Side-chain replacements in a minibinder against a SnoaL-like domain-containing protein

A surface made of small nonpolar side chains, exposed loop backbone and scattered carboxylates poses a double problem: a binder must cover the nonpolar groups closely while leaving the polar ones with partners or with water. The site examined here, on a SnoaL-like domain-containing protein from Actinomycetes, was of this kind.

Target sequence: MTITADDRAAISELLAMHGHLIDAGELDRLDEVLTPDAIYDVTDLGAAPLVGVAACREAALALGEGNPLGHHVTNIVITESTPGRVFARSKGIGVNTDGTTGTVTYEDTITRSPAGWRISHRKVIARRAPLGG

Starting binder sequence: SNPELKFFGEIQAKILEKIVPMLAGELGTPEGRRMVRSNIEAVEAAIANFEKQWAETDDPERKEILRKLRKEYMRILKKFQDLLA

In silico complex, binder last:
């Protein structure tokens, strides 16, 4: 069972919008891209999961000046889909205030609601060495 | 590093402390109760991870940081559990 081309476009925009909202400091709008109960799983980075959009908001506030300047998403591949749920893999690229960059892999569960598609689970996978390392 | 462990562990504790009262106002819905249970699971996982790291390190400074974090997270865990009582 497949999703429509319009759904694919909406999902790509959803993933891009997350970075725009953070970079602009529009943290009150994070519920446009995350479900209220979304799990932002940063355990591969050594932290506990963030449970809920409110926790994600508080994490950005707590990091303050330590946030990247830019949050970019690329290489979006939908790996499985049903009419109400999509699994996607993408790259997250952070551009830091000192000019350095970081890269991660996102493994996302994206769910349909009456208000549109939202991320309900994001696993952040660190990339520490090339070629699978 | 020991400063990073302390910093991130303490930041996450502050986040959790702010989440407790937010969820206390939502207990009348199944969604609110699910959120409390999910936070219990996340805090339990964090405590287990601190216990694992404590057992794996011989650094007394790191052991003390982990001991303090574990104690703080146990207190937070009880606050979430009390919401469901």

The 85-residue binder initially used two helices. Helix 1 lay mainly against the target helix bearing A54, A55, E58, A59 and A62, and helix 2 met the target loop residues D37, P49 and V51. All structures and effects were computed, and none was measured in an experiment. Each mutant was made from, and compared with, the best design at that point, termed the parent.

(1) In the I15→V mutant, predicted recognition of the target was greatly improved over the parent. In helix 1, isoleucine had contacted target L50, A55, E58 and A59; valine, one carbon smaller, kept the helical partners and no longer reached L50. A compact nonpolar group apparently sufficed against this alanine-rich surface, although the contacts did not explain the size of the gain. V15 was carried forward.

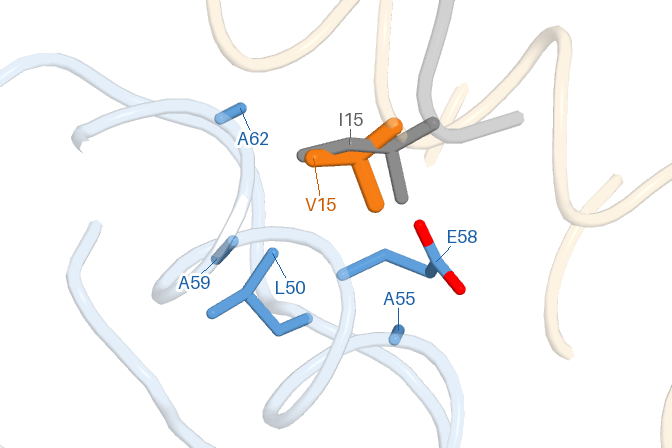
The I15→V replacement beside target L50, A55, E58, A59 and A62, with the old side chain in gray, the new one in orange and target residues in blue. In every panel, a dashed line is a polar contact in that particular model; a bond that most other predictions lack is treated as absent in the text.

(2) With K18→H, the modelled complex seemed more loosely bound. The helix 1 lysine had only grazed target E58, whereas histidine rested against it, and binder M22 lost its own contact with that glutamate. Histidine is mostly uncharged at neutral pH, so the cost may have come from removing a positive charge near the carboxylate. K18 was retained.

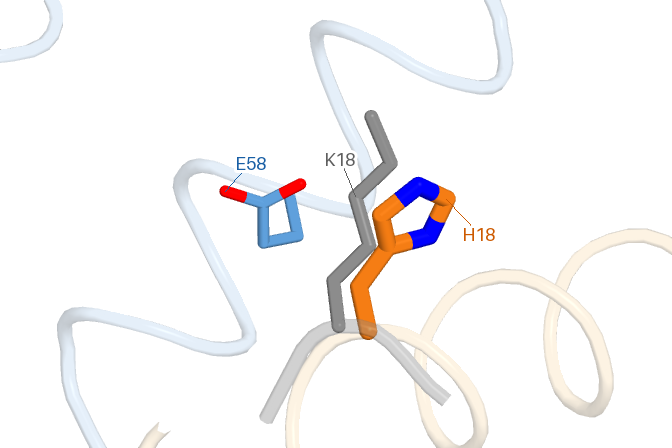
The K18→H replacement beside target E58.

(3) In the presence of A42→I, computed binding to the target appeared sharply diminished. The helix 2 alanine had sat against target P49. Isoleucine reached target V51 as well, but binder M35 lost its contact there. This suggested that a bulky side chain at position 42 disturbed the fit of its neighbors against the loop, and the alanine was kept.

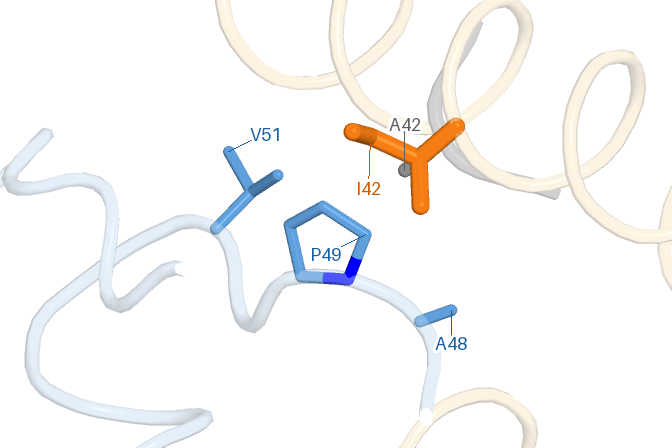
The A42→I replacement with target A48, P49 and V51.

(4) Once the binder acquired S38→M, the complex was predicted to be more stable. Serine, in helix 2, had scarcely reached target V51, while methionine extended across target D37, I39 and V51. Its long, flexible side chain probably covered nonpolar surface that the small hydroxyl-bearing residue had left open. This mutant became the parent.

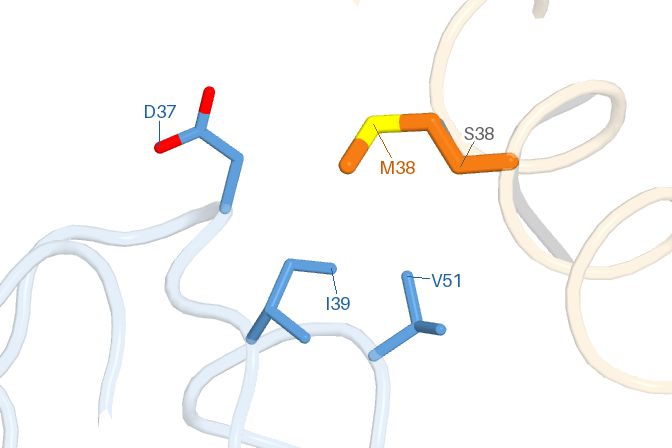
The S38→M replacement with target D37, I39 and V51.

(5) The computed verdict on F7→K with G28→D was essentially unchanged binding. Phenylalanine in helix 1 had leaned on target L63, which lysine only brushed, and binder I11 lost contact with target A62. Position 28, in a binder loop, made no persistent target contact as either residue. The ring at position 7 thus seemed dispensable, though compensation between the replacements could not be excluded. Neither was adopted.

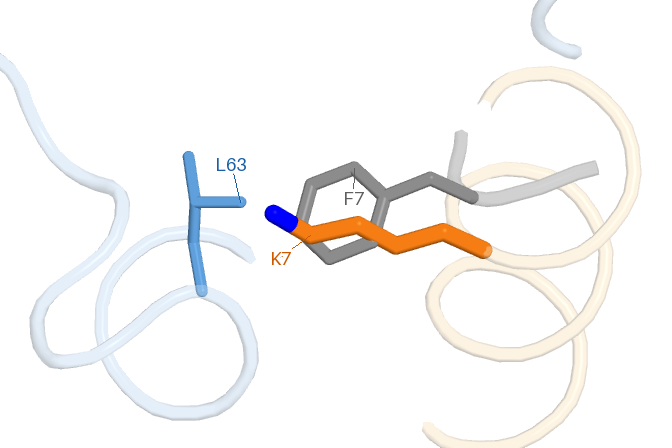
The F7→K replacement beside target L63.

(6) In the mutant combining R34→M and F50→Y, predicted recognition was poorer than in the parent. Both positions lay in helix 2. Methionine gave up the arginine's salt bridge to target D37 and found no lasting substitute. Tyrosine formed a hydrogen bond to the backbone of target G46, which phenylalanine had only skimmed, and binder Q12 gained one to the backbone of target P49. Loss of the ion pair plausibly outweighed these bonds, but the effects were not separated. The parent was kept.

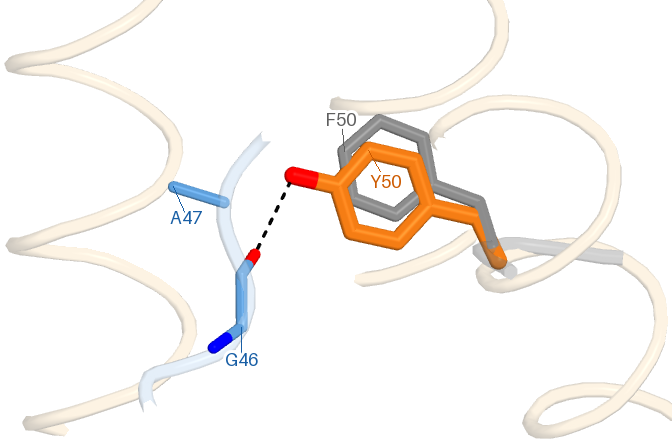
The F50→Y replacement near target G46 and A47.

(7) With V15→D, the modelled complex seemed far more loosely bound. Aspartate remained against target E58 and A59 but lost the valine's contact with A55. Placing a carboxylate on nonpolar surface, next to a glutamate, probably incurred both a desolvation penalty and charge repulsion. V15 stayed.

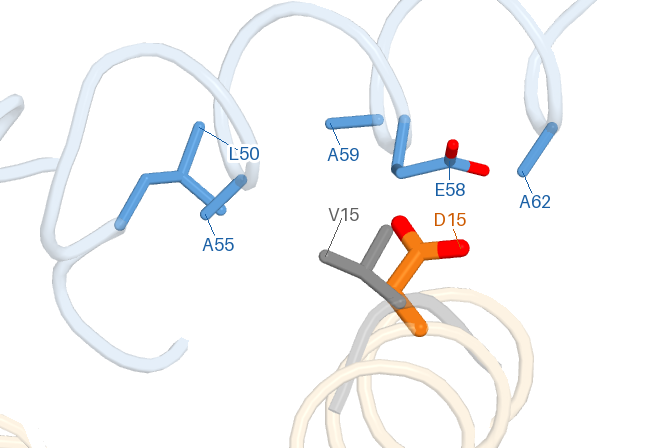
The V15→D replacement among target L50, A55, E58, A59 and A62.

(8) In the presence of K18→H and A46→L, predicted binding appeared diminished. In this parent K18 formed a salt bridge with target E58; histidine preserved the contact without the ion pair. In helix 2, leucine added target A47 to the alanine's contact with A48. The result agreed with that of K18→H alone, leaving the leucine's own effect uncertain, and both replacements were dropped.

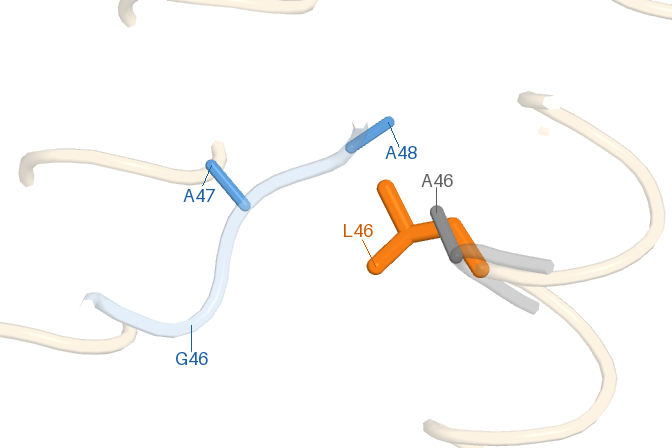
The A46→L replacement beside target G46, A47 and A48.

(9) When the binder acquired R34→K and N39→D, the complex was expected to be less stable. Lysine maintained the salt bridge to target D37, and aspartate, also in helix 2, lay against target V51 as asparagine had. The contacts therefore did not account for the decline. A new charge against valine, or the shorter reach of lysine, may have contributed. Neither replacement was kept.

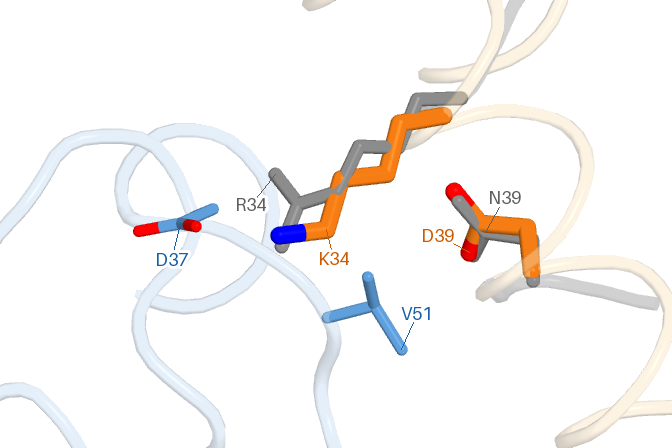
The R34→K and N39→D replacements with target D37 and V51.

(10) For F7→Y with Q12→G, the predicted verdict was improved binding. Tyrosine preserved the ring's contact with target L63. Further along helix 1, glutamine had contacted target A47, A48 and L50 and hydrogen-bonded to the A48 backbone, whereas glycine made only a glancing approach to A47. Elsewhere, binder F8 gained contact with target L45, binder F50 settled against target G46, and binder N49 bonded to the backbone of target T43. Removing the glutamine side chain may have let both helices seat better around the loop, although neither replacement was tested alone. Both were carried forward.

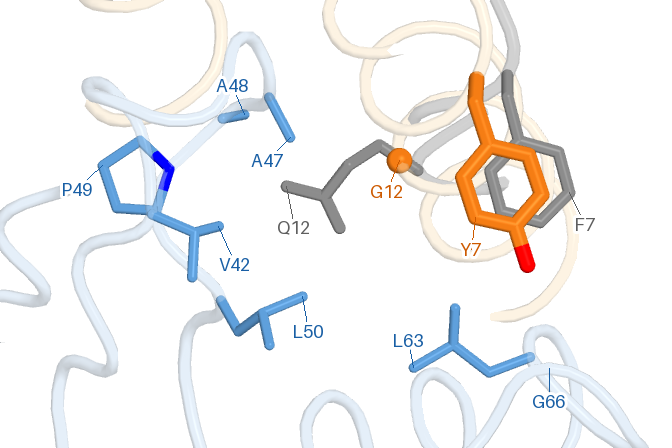
The Q12→G and F7→Y replacements with target residues including A47, A48, L50 and L63.

(11) In the mutant bearing M38→W and A42→W, predicted recognition was far poorer than in the parent. Methionine had covered target D37, I39 and V51, and alanine had met P49, but the tryptophans could not be placed reliably, so their contacts were unknown. Excess bulk on this face of helix 2 was a reasonable inference, in line with A42→I. The parent stood.

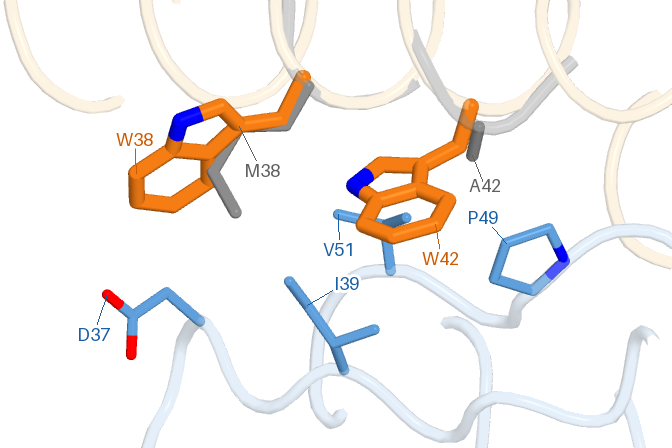
The A42→W and M38→W replacements with target D37, I39, P49 and V51.

(12) With I11→F and R34→Y, the computed complex seemed much more loosely bound. In helix 1, phenylalanine added target A59 to the isoleucine's partners, A62 and L63. However, binder V15 lost target A55, and binder I19 lost target A54 while gaining E58. Tyrosine touched and hydrogen-bonded to target D37 in place of the salt bridge. Displacement of helix 1 by the ring, loss of the charge, or both could have been responsible. The mutant was set aside.

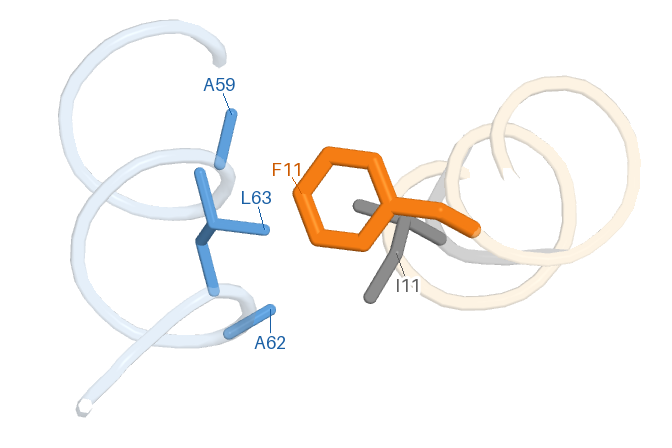
The I11→F replacement against target A59, A62 and L63.

(13) In the presence of A45→Q and F50→Y, modelled binding appeared enhanced. Alanine in helix 2 had hardly reached target P49, whereas glutamine lay along both T43 and P49. Tyrosine kept the contact with target G46 and added a hydrogen bond to its backbone, which the lack of a side chain leaves accessible. Together these gains apparently outweighed the loss of the bond between binder N49 and target T43. Both replacements were adopted, and the result hinted that R34→M had been the liability in mutant 6.

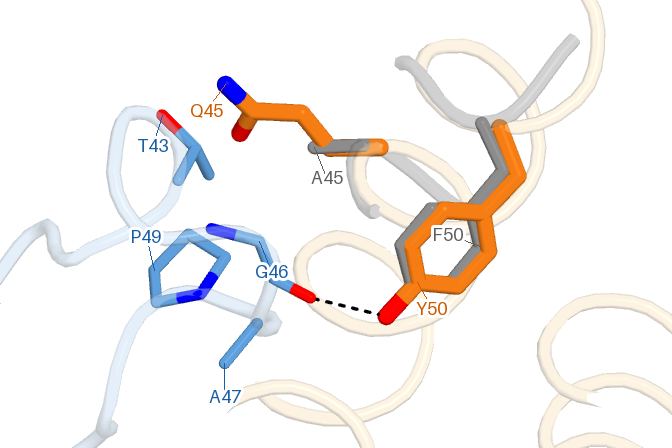
The F50→Y and A45→Q replacements with target T43, G46, A47 and P49.

(14) After the binder acquired Y7→F and V15→I, the complex was predicted to be about as stable as before. Either ring contacted target L63. Isoleucine regained target L50 but lost A55, and binder I11 parted from L63. The contacts did not explain why the large advantage of valine in mutant 1 failed to reappear; it may have depended on the surrounding interface, or been masked by the second replacement. Y7 and V15 were retained.

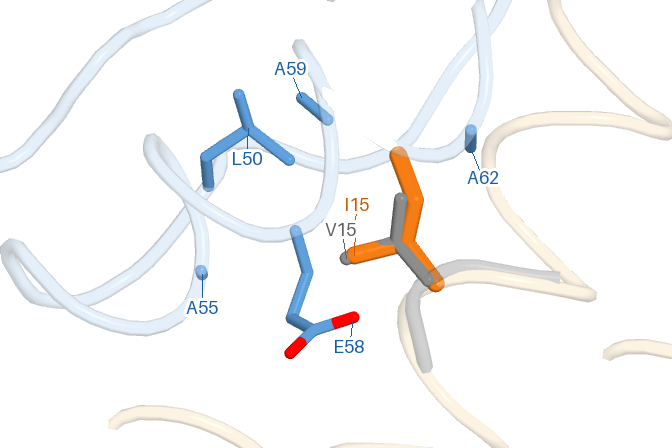
The V15→I replacement among target L50, A55, E58, A59 and A62.

(15) The verdict on M22→I was practically unchanged binding in the model. Methionine in helix 1 had made marginal contact with target A54 and E58, and isoleucine merely brushed E58. The position appeared too peripheral for this nonpolar exchange to matter, and M22 remained.

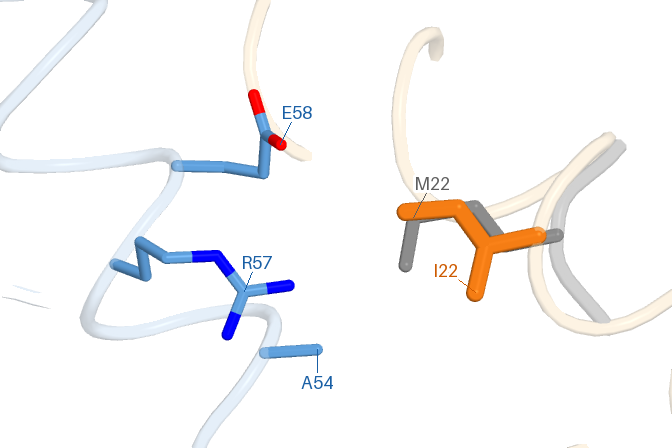
The M22→I replacement near target A54, R57 and E58.

(16) In the M38→L mutant, predicted recognition was about equal to that of the parent. Leucine held the contact with target V51 but not those with D37 and I39. Covering V51 with a medium-sized nonpolar group may therefore have been the main advantage of methionine over serine. M38 was kept.

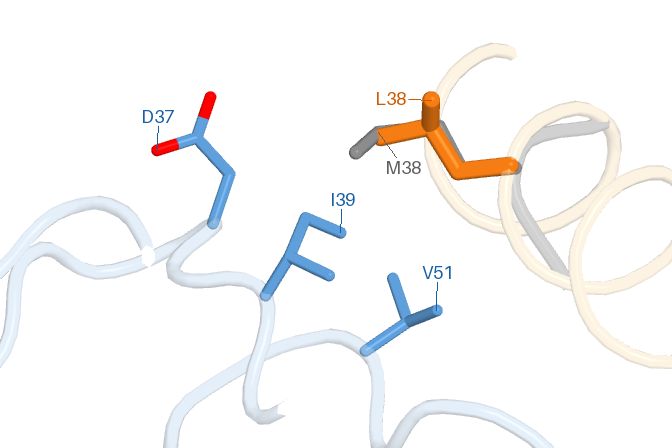
The M38→L replacement with target D37, I39 and V51.

(17) With Y7→R, the modelled complex seemed about as tightly bound. Arginine traded the ring's contact with target L63 for a hydrogen bond to the backbone of target G66, and binder I11 lost target A62. These changes may have offset one another, and the tolerance matched that seen with lysine in mutant 5. The parent was retained.

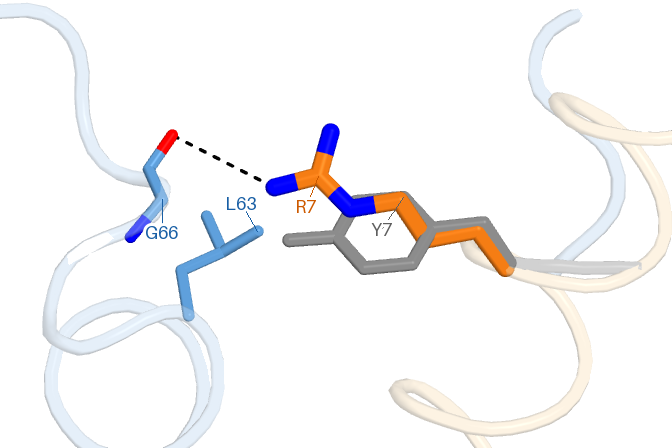
The Y7→R replacement beside target L63 and G66.

The best design overall was mutant 13, which carried F7→Y, Q12→G, I15→V, S38→M, A45→Q and F50→Y. Its predicted binding was far better than that of the starting design, and its interface was modelled with confidence.

Final binder sequence: SNPELKYFGEIGAKVLEKIVPMLAGELGTPEGRRMVRMNIEAVEQAIANYEKQWAETDDPERKEILRKLRKEYMRILKKFQDLLA

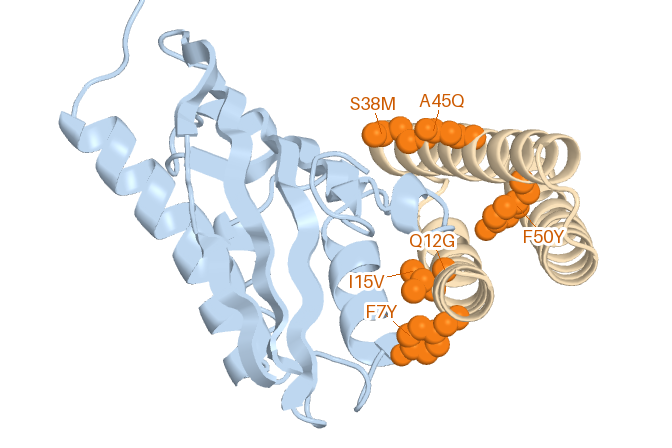
The whole final complex, with the target in pale blue, the binder in pale orange and side chains differing from the start as orange spheres.

On binder helix 1, the predictions favored aliphatic side chains at positions 11, 15 and 19 against the alanine-rich target helix, with lysine at 18 near target E58. Valine was the safer choice at 15, although isoleucine was tolerated in one setting. Binder F8 against target L45 and a salt bridge from binder E4 to target R128 completed this side. Glycine at 12 was favored in combination with Y7, while position 7 accepted aromatic or basic residues and position 22 accepted methionine or isoleucine.

On helix 2, the predictions favored alanine at 42 over target P49 and methionine or leucine at 38 over target V51, which binder M35 and N39 also covered. Arginine at 34 paired with target D37, and every mutant lacking it fared worse, though each carried a second replacement. Binder Q45 and Y50 were favored together, the first lying on target T43 and P49 and the second bonding to the G46 backbone. The predictions argued against a carboxylate at 15, histidine at 18 and bulk at 42 and, less certainly because they were tested only in pairs, against large rings at 11 or 38 and aspartate at 39.